The target is a DUF3303 domain-containing protein from Methanomicrobia, possibly a single domain of it: MTKYLIKWQKNESLMPADPAMMAKLQLSLLEVARANLKSGKMIDWGSYCDASGGYCIVETNESELFDQILKWYPYISFDAKPVLSVDQVIGAIDKAMIESKPK

The starting design is a 77-residue minibinder: PTRLIKLQSMYADTQNKIRSLKQLIKDYEDFMAANPGQAGTEDGRKDESLKQFAKQFLQNFKDDLADLKRQIEEVQQ

Here is the predicted structure of the unmutated complex.
Amino acid sequence: MTKYLIKWQKNESLMPADPAMMAKLQLSLLEVARANLKSGKMIDWGSYCDASGGYCIVETNESELFDQILKWYPYISFDAKPVLSVDQVIGAIDKAMIESKPK
Amino acid sequence: PTRLIKLQSMYADTQNKIRSLKQLIKDYEDFMAANPGQAGTEDGRKDESLKQFAKQFLQNFKDDLADLKRQIEEVQQ
């Protein structure tokens, strides 16, 4: 299991032109996001204030993440980066300092 | 919480996803019926494509629901 920072963005060229239909699509996708937060499938979710896109935080494996990305393709695009906790970063720095000792 | 309670919560959440997608598909169908002049246009093709996108997710969540029902039945044995 790996923690990922996911940035999501709607493909605007594929979104409904009618504002009412766009609103209905957005609300349906928000219900999916709410359910995923409640079940723990997503750790966190947020929309940027300018409505340009958003983020979510998930813990999963690479294969499952790719399968999920493909379900949304090409209507929603994703930038997915594996991330480390603060303690993992501290641990890596401490290890590097120990391993740089003269032999 | 017990495994049964967690599975039941996931089942309810999956039902909510299904309900939302069914309503979205219906809204697309109603919109296209109210706007027949868009058929064959770029906007009409985009709306049909988005409806098919929603139907694919609907089927995936229906499969998830059936699997959760099986798991709940196994735990209740």
């Amino acid at each position: 299991m790996t923690k990922y920072l996911i940035k999501w963005q709607k493909n605007e060229s594929l979104m409904p032109a009618d504002p009412a239909m766009m609103a209905k699509l957005q609300l349906s996708l928000l219900e999916v996001a709410r359910a995923n937060l409640k079940s723990g499938k997503m750790i966190d979710w947020g929309s940027y204030c300018d409505a340009s896109g958003g983020y979510c935080i998930v813990e999963t494996n690479e294969s499952e993440l790719f399968d999920q990305i493909l379900k949304w393709y090409p209507y929603i695009s994703f930038d997915a980066k594996p991330v480390l906790s603060v303690d993992q970063v501290i641990g890596a720095i401490d290890k590097a300092m120990i391993e740089s000792k003269p032999k | 919480p017990t495994r049964l309670i967690k599975l039941q919560s996931m089942y309810a959440d999956t039902q909510n996803k299904i309900r939302s997608l069914k309503q979205l598909i219906k809204d697309y169908e109603d919109f296209m019926a109210a706007n027949p002049g868009q058929a064959g246009t770029e906007d009409g093709r985009k709306d049909e494509s988005l409806k098919q996108f929603a139907k694919q997710f609907l089927q995936n969540f229906k499969d998830d629901l059936a699997d959760l029902k099986r798991q709940i039945e196994e735990v209740q044995q």

The site spans helical target residues from M21 to S39, along with S13, L14, K71 and W72, and the loop residues M15 to D18 and Y75. It mixes nonpolar side chains with charged ones such as K24, E31 and K38. All structures and binding effects here are predicted by computation, with no experimental measurements behind them.

## Round 1: F53Y

Binder F53, on helix 2, gains a hydroxyl. The starting design, our current lead, cannot be placed reliably on the target, so its contacts are unknown. The variant ranks lower, and its own placement is too uncertain to say why.

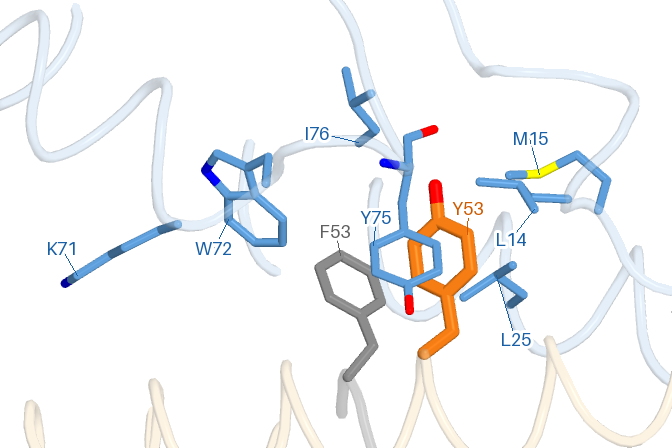
F53Y with target K71, W72 and Y75, showing the old side chain in gray, the new one in orange and target residues in blue. Only one of the repeated predictions is pictured each time, with dashes for its possible hydrogen bonds; a bond that most other predictions lack is treated as absent in the text.

## Round 2: L24D

On binder helix 1, nonpolar L24 becomes a negatively charged aspartate. The edit is expected to reduce affinity. Losing hydrophobic surface may matter, but there is no dependable structure to check this against.

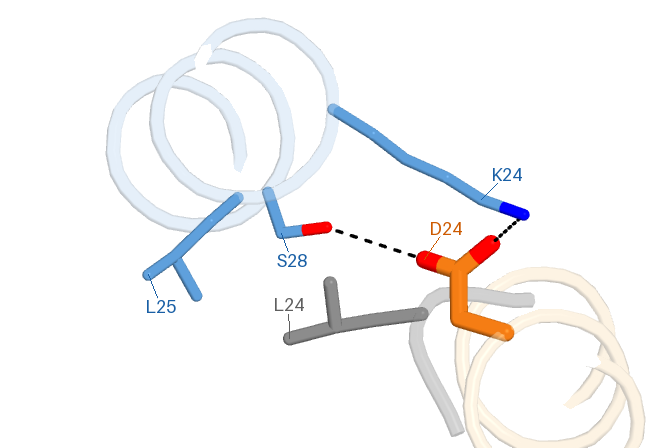
L24D beside target K24, L25 and S28.

## Round 3: L24Y/F53M

Binder position 24 gains an aromatic ring, while position 53 trades its ring for flexible methionine. The pair is inferior by the score. The binding mode stays unresolved, and the two effects cannot be separated.

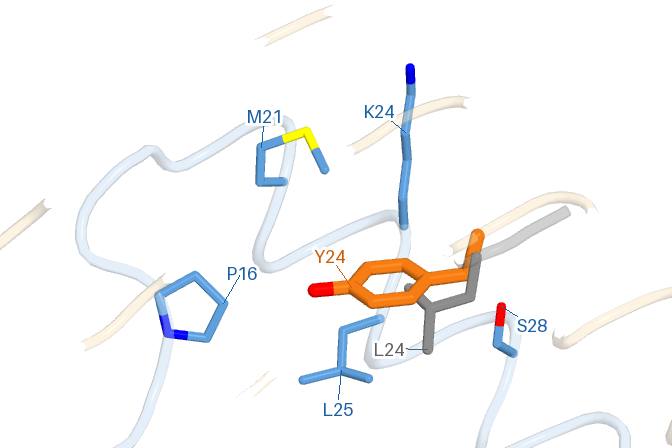
L24Y with target M21, K24 and L25.

## Round 4: L50D/N60A

Both edits fall on binder helix 2, adding a charge at position 50 and removing an amide at 60. This variant ranks lower, again without trustworthy contacts to explain it.

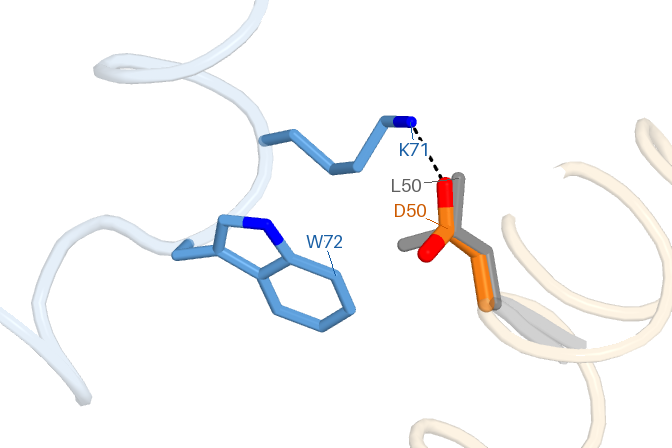
L50D near target K71 and W72, with the old binder superimposed on the new pose.

## Round 5: D13Y/L50W

Large aromatics replace binder D13 on helix 1 and L50 on helix 2. Together they are predicted to destabilize the complex. The placement remains uncertain, and the starting design is still the current lead.

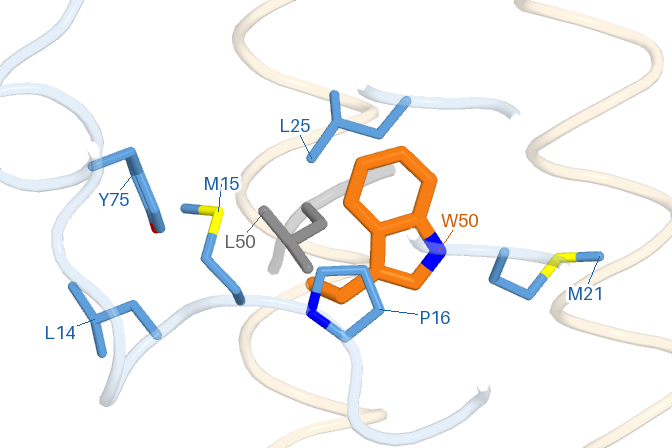
L50W among target L14, M15, P16 and Y75.

## Round 6: K17L

Leucine replaces the positively charged K17 on binder helix 1, whose contacts are unknown. The variant ranks far higher and becomes the current lead.

The binder now adopts a well-defined pose, with L17 against target E31, V32 and A35. Despite the glutamate, this patch offers mostly hydrocarbon surface, which leucine can probably cover without the cost of burying a charge.

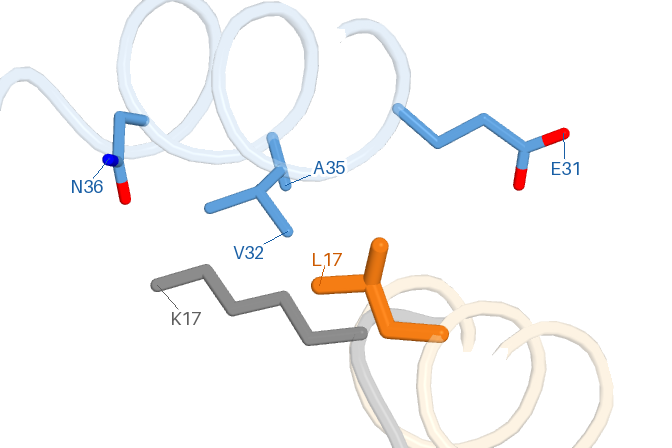
K17L facing target E31, V32, A35 and N36.

## Round 7: N16R

Next door on helix 1, binder N16 makes no consistent contact with the target. Changing it to arginine leaves the ranking about the same. R16 finds no lasting partner either, which likely explains the indifference, and N16 is retained.

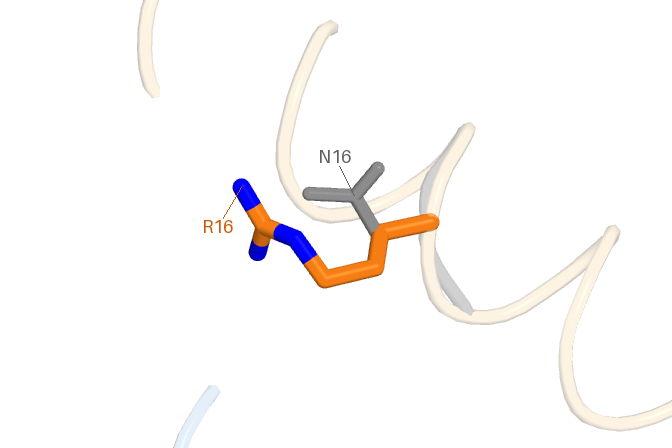
N16R, with no target residue near enough to be shown.

## Round 8: S49M

Binder S49, on helix 2, hydrogen-bonds to target Y75 through both backbone and side chain. With methionine here, predicted affinity is essentially unchanged.

The backbone bond survives, while the side-chain bond and one between binder S9 and target K38 disappear. The S49 hydroxyl therefore seems dispensable. The edit is not carried forward.

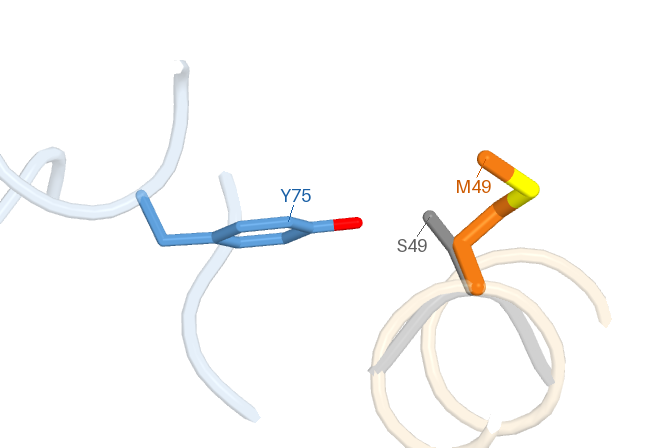
S49M next to target Y75.

## Round 9: L17H/L50N

Two binder leucines become more polar: L17, which touches target E31, V32 and A35, and L50, which rests on target P16 and Y75. The result is far inferior by the score.

H17 loses A35. N50 leaves Y75, lies against target M15 and P16, and hydrogen-bonds to the backbone of target L14. Other contacts shift in both directions. Poorer hydrophobic packing is a plausible cause, though neither edit can be blamed alone.

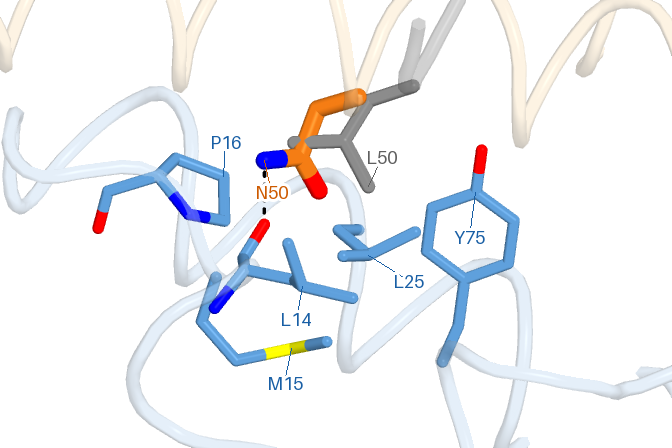
L50N with target L14, M15, P16 and Y75.

## Round 10: L24W

Binder L24, which sits against target K24 and L25, grows into tryptophan. This is predicted to destabilize the complex.

W24 keeps both partners and adds target M21. Elsewhere, binder F53 reaches target K71, but binder F61 loses target V32. The bulky ring may shift how the helices sit, so touching more residues need not mean fitting better.

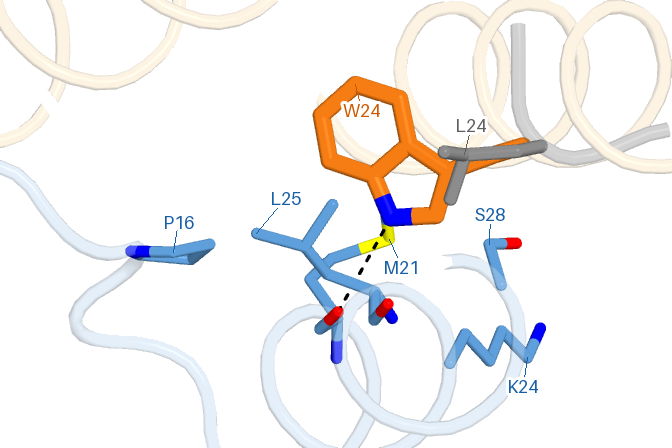
L24W against target M21, K24 and L25.

## Round 11: F53R/F57Y

On binder helix 2, F53 contacts target W72 and Y75, and F57 contacts target K71 and W72. Replacing them with arginine and tyrosine is expected to reduce affinity sharply.

The binder no longer has a reliable pose. Adding a charge and a hydroxyl probably disrupts this aromatic cluster, although each edit's share is unknown.

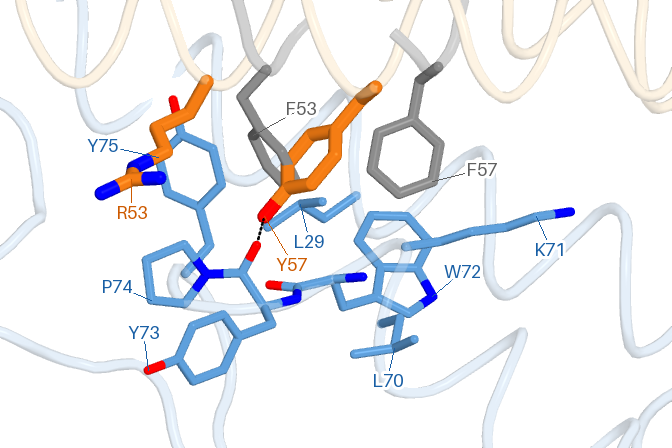
F53R/F57Y near target L29, K71, W72 and Y75.

## Round 12: Y28F

Binder Y28, on helix 1, leans on target M21, and the edit removes only its hydroxyl. The variant is far superior by the score and takes over as the current lead.

F28 keeps M21 and also meets target P16, while the bond from binder S9 to target K38 is lost. Proline and methionine offer a nonpolar surface, which a plain ring likely suits better than one carrying a polar group.

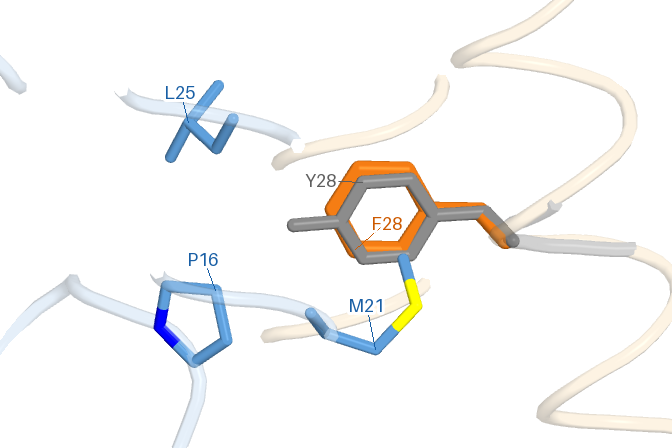
Y28F with target P16, M21 and L25.

## Round 13: D13Q

Binder D13 lies against target K38 and forms a salt bridge with it. Neutral glutamine in its place ranks lower.

Q13 still touches K38, but the salt bridge is gone, as is a hydrogen bond from binder S49 to target Y75. The negative charge appears to supply something that contact alone does not.

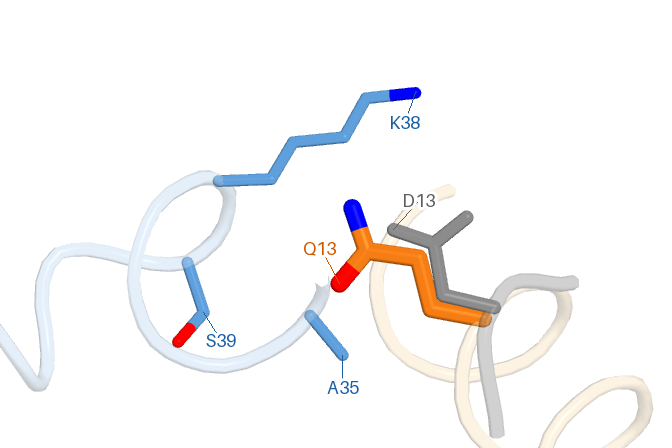
D13Q beside target A35, K38 and S39.

## Round 14: L50F

In the current lead, binder L50 nestles against target M15, P16 and Y75. Phenylalanine here is predicted to destabilize the complex greatly.

F50 keeps those neighbors and adds target L14 and L25. Meanwhile, binder K46 moves its hydrogen bond from the backbone of target M15 to that of S13, and binder L17 loses target A35. The ring may be too bulky for this spot, though the contacts alone do not explain so large a drop.

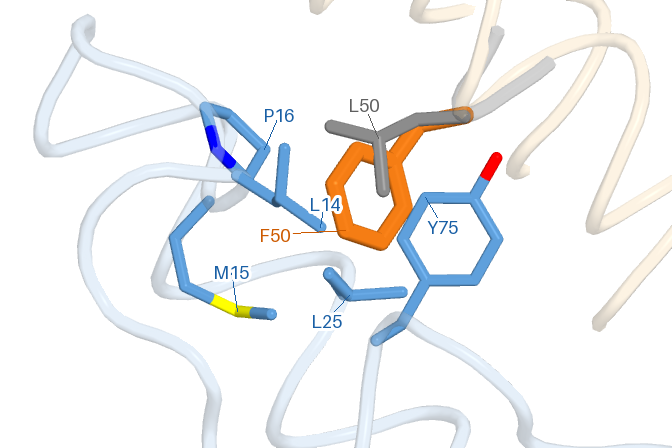
L50F among target L14, M15, P16, L25 and Y75.

## Round 15: L21F/S49G

Binder L21, on helix 1, has no persistent target contact and becomes phenylalanine. Binder S49, hydrogen-bonded to target Y75, becomes glycine. The pair is expected to enhance affinity, and both edits join the current lead.

F21 reaches target S28, L29 and V32, and G49 preserves the backbone bond to Y75. Binder F53 gains target L29 and binder K46 adds a bond to the backbone of target S13, while binder L17 loses target A35. The ring plausibly fills a gap that leucine leaves open, but glycine may also contribute.

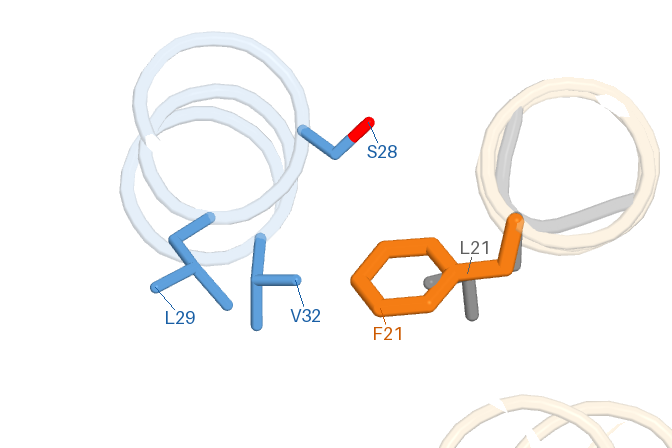
L21F facing target S28, L29 and V32.

## Round 16: D27W/D43L

Hydrophobic residues replace two binder aspartates: D27 on helix 1, which contacts target M21 and K24, and D43 on helix 2, which only grazes target A17. The variant ranks lower and is set aside.

W27 retains only K24, and L43 stays marginal. Binder F28 loses target P16, and binder K46 loses its bond to target S13. The added bulk may disturb nearby packing without supplying a useful replacement.

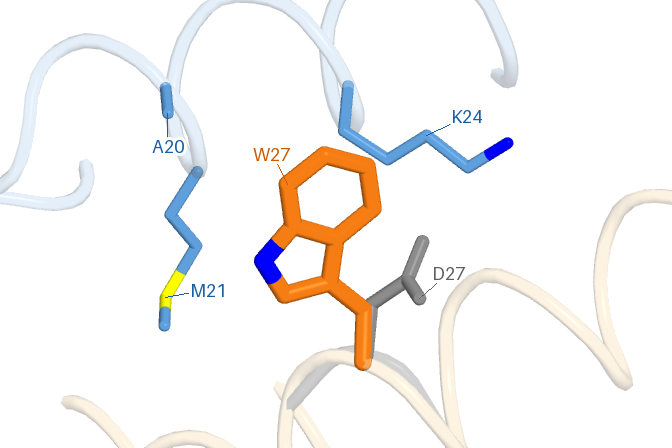
D27W near target A20, M21 and K24.

## The final design

The best design overall comes from round 15. It carries K17L/L21F/Y28F/S49G, ranks far higher than the start, and has a confidently predicted interface.

Its sequence is: PTRLIKLQSMYADTQNLIRSFKQLIKDFEDFMAANPGQAGTEDGRKDEGLKQFAKQFLQNFKDDLADLKRQIEEVQQ

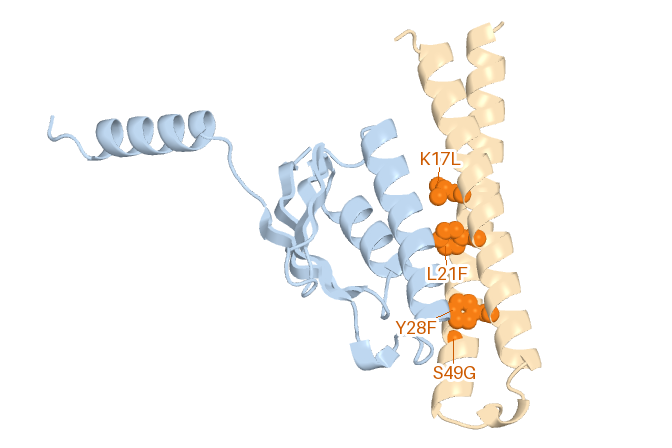
The final complex, with the target in pale blue, the binder in pale orange and side chains that differ from the start as orange spheres.

## What this target wants from a binder

On binder helix 1, the predictions favor a nonpolar face: leucine at 17 against target E31 and V32, leucine at 24 against target K24 and L25, and phenylalanine at 28 against target P16 and M21. Phenylalanine at 21, tested only alongside G49, extends this face onto target L29. Aspartate is preferred to glutamine at 13, opposite target K38. Binder S20, never varied, adds modelled hydrogen bonds to target S28 and E31.

On binder helix 2, they favor leucine at 50 by target P16 and Y75, and phenylalanines at 53 and 57 around target W72. Position 49 can hold target Y75 through its backbone alone.

The predictions argue against charged or polar groups on these nonpolar patches, and against larger rings at binder positions 24 and 50. They reward hydrophobic side chains that fit the available space, even where a bigger one would touch more of the target.